Design review of an antibody Fv against a Chloroflexota FeS-binding protein

The starting design was an antibody Fv that sat across the helices of an FeS-binding protein from Chloroflexota and reached onto the neighbouring strands and loops. All structures and binding outcomes described here came from computation, and none was measured.

Target sequence: MSFLYGGPMSTHQLVRLTYPSNLLRVPVINQLIKEFDITVNILRAQIDAQNGWIDIELSGNMHIVEEAIQWLQNQGVKVEFIKE

Starting design: VH: EVQLLESGGGLVQPGGSLRLSCAASGFTVSSYAMSWVRQAPGKGLEWVSSIFRIGGSTYYADSVKGRFTISRDNSKNTLYLQMNSLRAEDTAVYYCAREPHGGPGGKVSEPVWGQGTTVTVSS VL: QAVLTQPASLSASPGASASLTCTLRSGINVGRSRIYWYQQKPGSPPQYLLRYKSDSRKQQGSGVPSRFSGSKDASANAGILLISGLQSEDEADYYCMIAYQDGLVFGGGTKLTVL

Numbering is sequential along each chain and follows no antibody scheme. Binder residues are marked heavy or light, and unmarked residues belong to the target.

The heavy CDR-H2 loop covered Met62, His63 and Glu66, with heavy Ile54 extending to Ile69 and Phe81. His63 was hydrogen bonded by heavy Ser50 and heavy Glu99 and flanked by heavy Phe52 and light Leu104. The CDR-H3 backbone bonded to Gln70 and Asn74, and the CDR-L3 backbone to Asn61. Light-chain arginines paired with the acidic Glu35, Asp37 and Glu67. Each candidate was made from, and compared with, the best design so far, called the working design.

Heavy I54L + S109M was predicted to leave binding about the same and was not kept. The leucine still touched Gln13 and Phe81 but gave up isoleucine's contacts with Met62, Glu66 and Ile69, including the backbone hydrogen bond to Glu66. The methionine found no steady partner, and heavy Gly102 lost its bond to Gln70. The contacts did not explain why these losses cost so little.

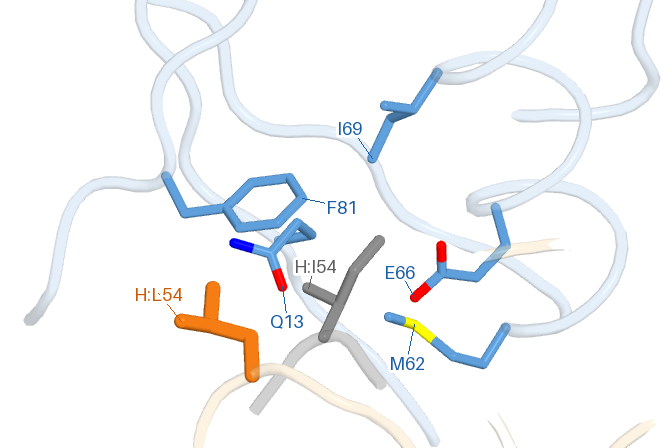
Heavy I54L is shown with the old side chain gray, the new one orange, and target Gln13, Met62, Glu66, Ile69 and Phe81 blue. Dashes in these pictures mark polar contacts in a single prediction; some don't hold up in repeat predictions, and the text doesn't count them.

Heavy G106S + light G103Q underperformed in silico. The glycines had made backbone hydrogen bonds to Asn74 and Asn61, respectively, and the candidate could not be placed reliably on the target. Glycine allows turns that other residues resist, so either loop may have been strained.

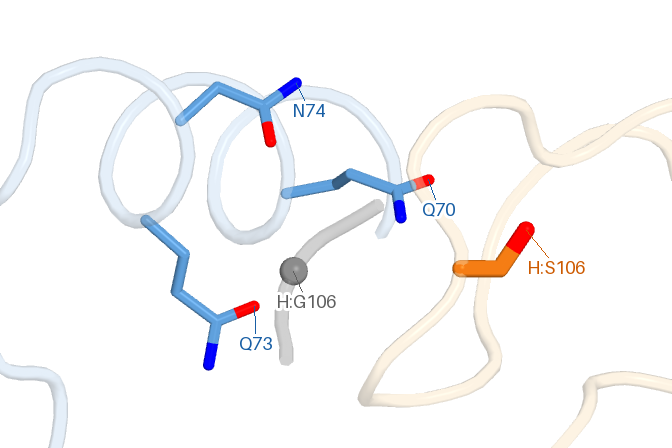
Heavy G106S is laid onto the earlier pose beside Gln70, Gln73 and Asn74.

Heavy K107H + light Y100Q was predicted to weaken binding. The lysine's backbone had bonded to Gln70, while the tyrosine had only grazed Asn61. No dependable pose emerged, leaving both the cause and the responsible swap unclear.

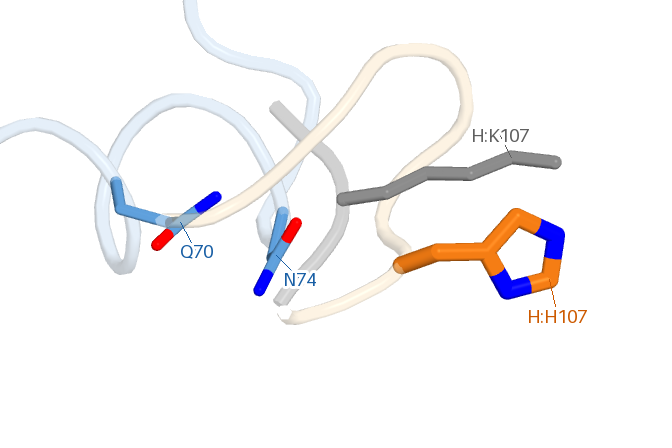
Heavy K107H is overlaid on the earlier pose near Gln70 and Asn74.

Heavy G55R + G102Y was predicted to boost binding greatly and became the working design. In CDR-H3, heavy Gly102 had offered only a backbone bond to Gln70. The tyrosine kept that bond, added another to Asn74, laid its ring against Phe36, Glu67, Gln70 and Trp71, and hydrogen bonded to Glu35. Light Arg34 also gained a salt bridge to Glu35. The new arginine in CDR-H2 merely brushed Gln13 and Ile82. An aromatic ring filling space beside the target's own aromatics is a plausible explanation, although neither swap was tested alone.

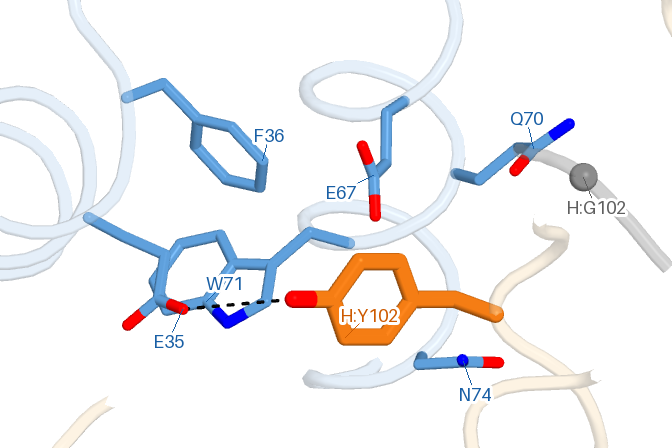
Heavy G102Y is shown among Glu35, Phe36, Glu67, Gln70, Trp71 and Asn74, with the old binder laid onto the new pose.

Heavy G106F + light R34N underperformed by a wide margin in silico. The phenylalanine reached Glu35 and Trp71, where glycine had only skimmed Asn74. The short, neutral asparagine, however, lost light Arg34's salt bridge and hydrogen bond to Glu35, and light Arg51 lost a salt bridge to Glu67. The added packing may have been a poor exchange for charge pairing on this acidic surface.

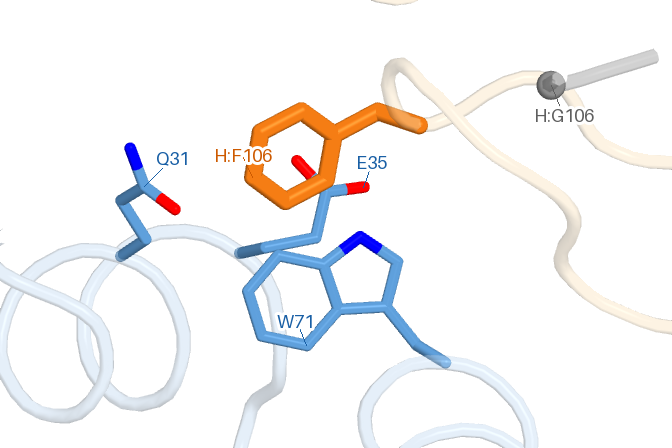
Heavy G106F appears near Gln31, Glu35 and Trp71, with the old binder laid onto the new pose.

Heavy Y102F made little difference to predicted binding, and the tyrosine stayed. Phenylalanine kept the packing against Phe36, Glu67, Gln70 and Trp71 and touched Glu35, but the hydrogen bonds from this position disappeared. In this background, the ring seemed to matter more than the hydroxyl.

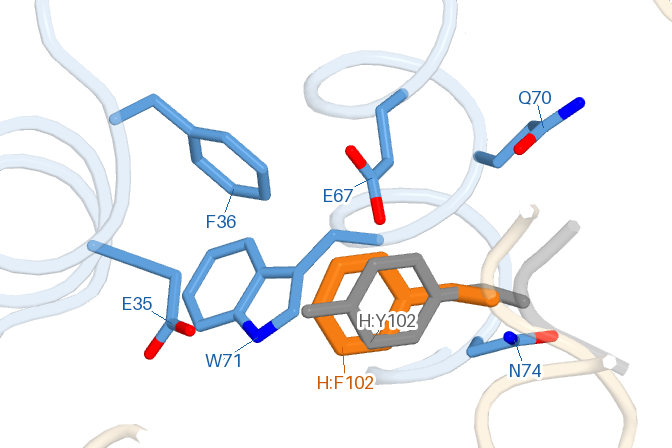
Heavy Y102F is shown with Glu35, Phe36, Glu67, Gln70, Trp71 and Asn74.

Heavy Y102F + G106D was predicted to diminish binding. The pose shifted, the ring moved to His63, Ile64 and Glu67, and light Arg34 lost its salt bridge to Glu35. The aspartate made no lasting contact. Since phenylalanine alone had been tolerated, the aspartate or the combination was implicated, perhaps because a negative charge sits poorly near the target's acidic residues.

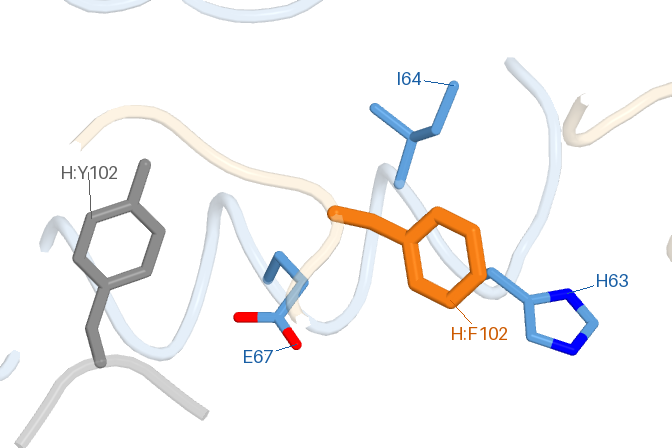
Heavy Y102F appears beside His63, Ile64 and Glu67, with the old binder laid onto the new pose.

Light Q101G outperformed the working design in silico and was carried forward. This CDR-L3 position made the same backbone hydrogen bond to Asn61 before and after, so the contacts did not account for the gain. Glycine may have let the loop hold its shape with less strain.

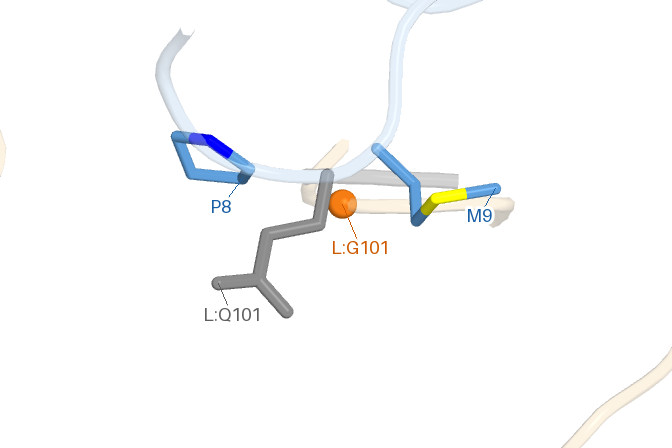
Light Q101G is shown near Pro8 and Met9.

Heavy I54P + R55K was predicted to weaken binding sharply. Proline retained only Phe81 from the isoleucine's partners, and the backbone bonds to Glu66 vanished both here and at heavy Arg53. The lysine, like the arginine before it, hardly met the target. Proline lacks a backbone NH and restricts the chain, so it probably disrupted the loop's hold on Glu66, though it was not tested separately.

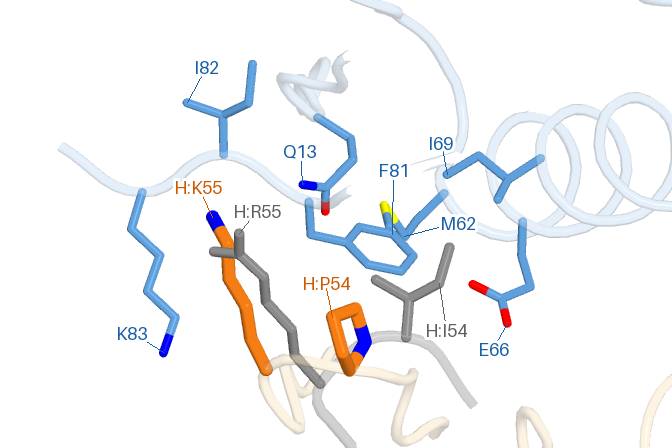
Heavy I54P + R55K is shown with Gln13, Met62, Glu66, Ile69 and Phe81.

With heavy I54F, predicted binding was essentially unchanged, and isoleucine was retained. The ring kept the backbone bond to Glu66 and the packing against Met62, Ile69 and Phe81, while extending to Gln13 and Val15. This largely hydrophobic patch apparently had room for a bigger side chain without rewarding it.

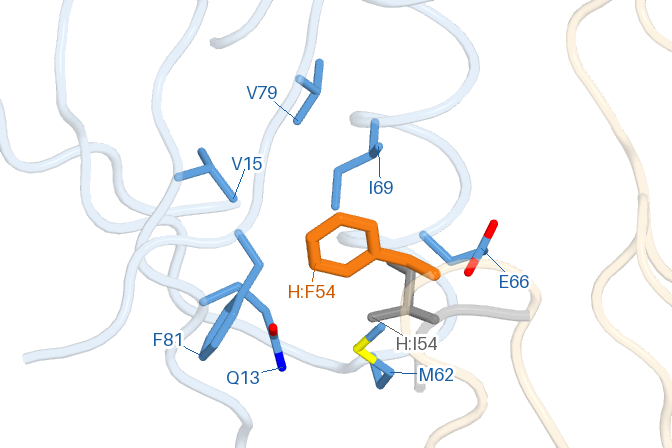
Heavy I54F is shown among Gln13, Val15, Met62, Glu66, Ile69 and Phe81.

Heavy S35Y + Y59S came out level in silico and was set aside. The new tyrosine in CDR-H1 only grazed His63, as serine had, while removing the ring of heavy Tyr59 gave up its packing against Met62. That contact seemed dispensable, at least in this pairing.

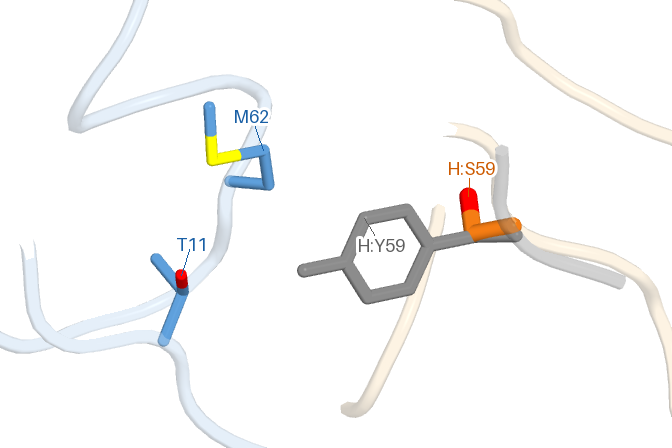
Heavy Y59S is shown beside Thr11 and Met62.

Light L104V was predicted to diminish binding. Both side chains lay against His63, so no lost partner explained the result. Valine is shorter and branches closer to the backbone, and it may have fitted the histidine ring less snugly.

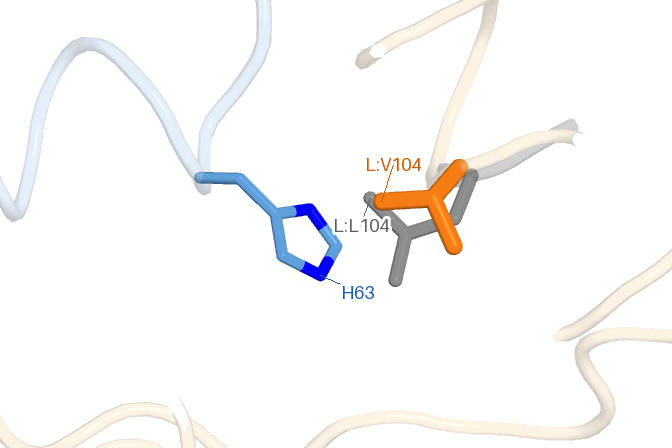
Light L104V is shown next to His63.

Heavy F52R + light K53W severely underperformed in silico. The phenylalanine had rested on Met62, His63 and Glu66, and the lysine had hydrogen bonded to the backbone of Lys34 and Glu35. The candidate's placement was too uncertain to assign new contacts. Burying a charge where the ring had been could have been costly, as could replacing a flexible hydrogen bond donor with bulky tryptophan.

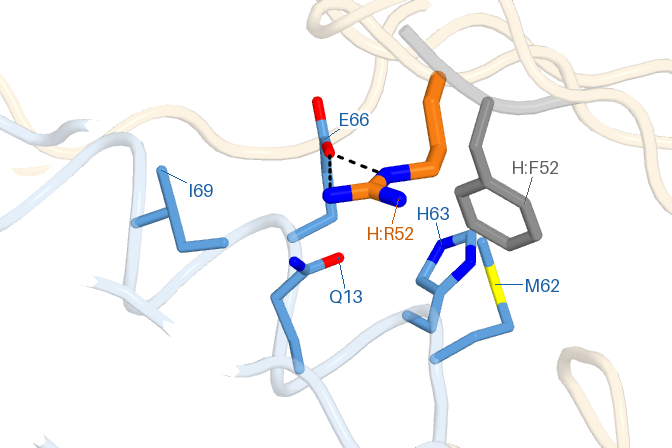
Heavy F52R is shown with Gln13, Met62, His63, Glu66 and Ile69.

Light D102P + L104Y was predicted to weaken binding greatly. Proline reached Met9, where aspartate had only brushed Asn61, and tyrosine added a hydrogen bond to the existing packing at His63. Yet Asn61 lost its contact with light Ala99 and its backbone bond from light Gly103, and heavy Ile54 came away from Met62. The rigid proline, the larger ring or both may have pushed CDR-L3 out of position.

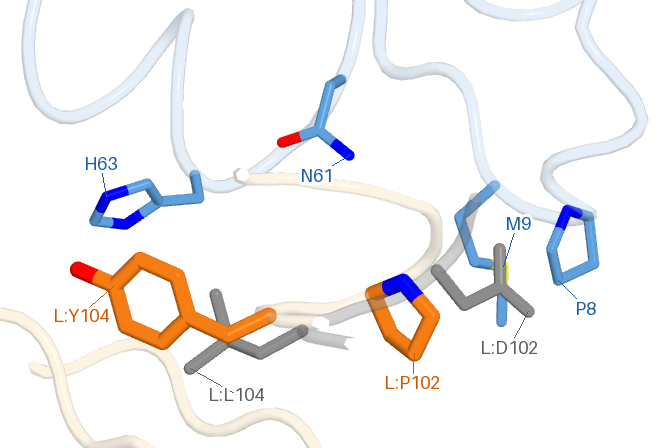
Light D102P + L104Y is shown near Pro8, Met9, Asn61 and His63.

Heavy R53I + I54S left predicted binding about where it was and was not adopted. Both positions lost their backbone bonds to Glu66, the new isoleucine stayed against Gln70, and the serine touched only Phe81. The pose shifted so that heavy Arg55 formed a salt bridge with Glu66 and a hydrogen bond to Gln13, while heavy Ser57 also bonded to Glu66. This alternative hold on the glutamate may have offset the losses.

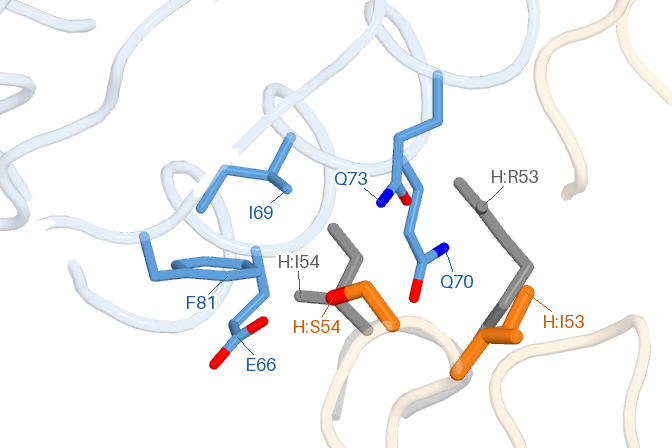
Heavy R53I + I54S appears with Glu66, Ile69, Gln70, Gln73 and Phe81, with the old binder laid onto the new pose.

Light R32H + Y100S underperformed in silico. The CDR-L1 arginine had packed against Asp37 and formed a salt bridge with it, whereas the shorter, mostly neutral histidine scarcely reached it. The serine gained a backbone bond to Asn61. The lost charge pair is a likely cause, though removal of the tyrosine could also have contributed.

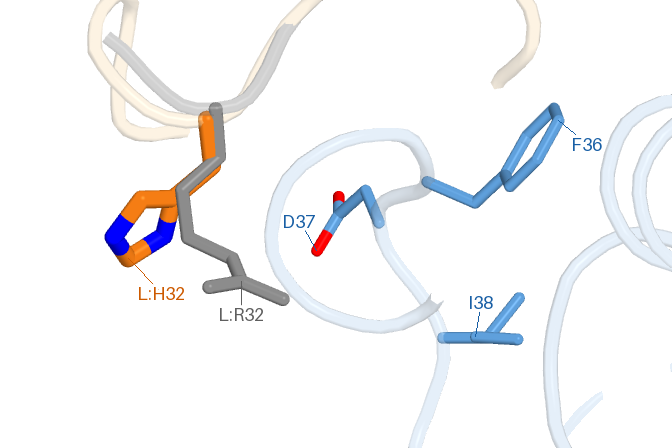
Light R32H is shown beside Phe36, Asp37 and Ile38.

Heavy S57L + G106H was predicted to strengthen binding and became the working design. The serine had lacked a steady partner, while leucine settled against Met62, a good match for a nonpolar side chain. The histidine made only glancing contact with Asn74 and Gln75, and heavy Arg55 gained a hydrogen bond to Gln13. Fuller coverage of Met62 may have helped, but the effects of the swaps could not be separated.

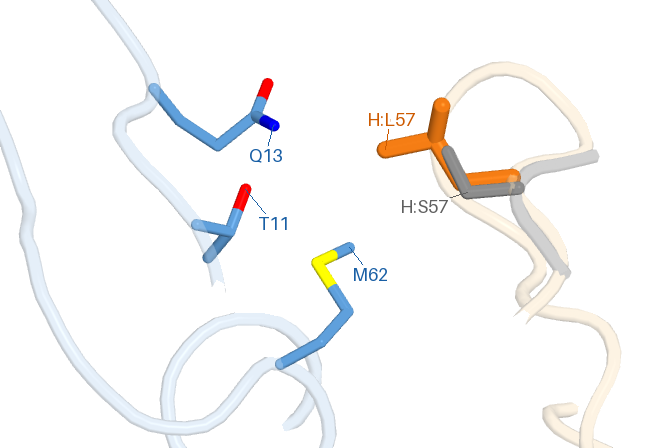
Heavy S57L is shown with Thr11, Gln13 and Met62.

Heavy Y102F, made on this working design, was predicted to diminish binding. The ring lost the tyrosine's hydrogen bonds and its packing against Phe36, Gln70 and Trp71, keeping only a faint contact with Glu67. Heavy Ala33 also came off Glu66. Because the same swap had been neutral earlier, the hydroxyl's value seemed to depend on its surroundings, and here it may have held the ring in place.

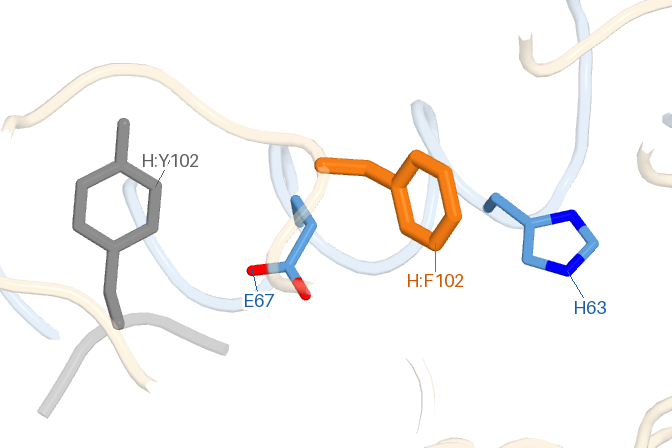
Heavy Y102F appears near His63 and Glu67, with the old binder laid onto the new pose.

The best design overall carried heavy G55R + S57L + G102Y + G106H and light Q101G. It far outperformed the starting design in silico, and its interface was predicted with confidence.

Final design: VH: EVQLLESGGGLVQPGGSLRLSCAASGFTVSSYAMSWVRQAPGKGLEWVSSIFRIRGLTYYADSVKGRFTISRDNSKNTLYLQMNSLRAEDTAVYYCAREPHYGPGHKVSEPVWGQGTTVTVSS VL: QAVLTQPASLSASPGASASLTCTLRSGINVGRSRIYWYQQKPGSPPQYLLRYKSDSRKQQGSGVPSRFSGSKDASANAGILLISGLQSEDEADYYCMIAYGDGLVFGGGTKLTVL

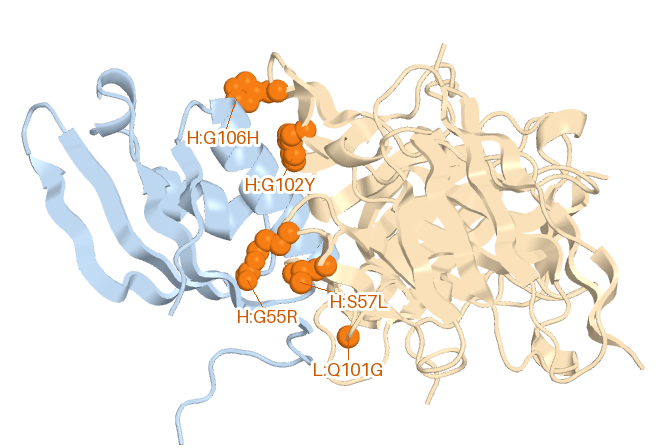
The whole final complex is shown with the target pale blue, the binder pale orange, and the side chains that differ from the start as orange spheres.

For this target, the predictions favored an aromatic ring at heavy position 102, lying against Phe36, Glu67, Gln70 and Trp71. Tyrosine, which also bonded to Glu35, was more dependable than phenylalanine. Around Met62 and His63 they favored nonpolar cover from heavy Phe52, heavy Leu57 and light Leu104, with heavy Ser50 and heavy Glu99 supplying hydrogen bonds to the histidine. Heavy position 54 accepted several sizes of side chain, and in the best design its backbone and that of heavy Arg53 held Glu66. The acidic Glu35, Asp37 and Glu67 were met by arginines at light positions 32, 34, 51 and 57, while glycines at light positions 101 and 103 presented their backbones to Asn61.

The predictions disfavored shortening light Leu104 to valine. On the less certain evidence of paired swaps, they also disfavored proline at heavy position 54 or light position 102, a charge at heavy position 52, an acid at heavy position 106, large aromatics at light positions 53 and 104, and removal of the light-chain arginines facing Glu35 and Asp37.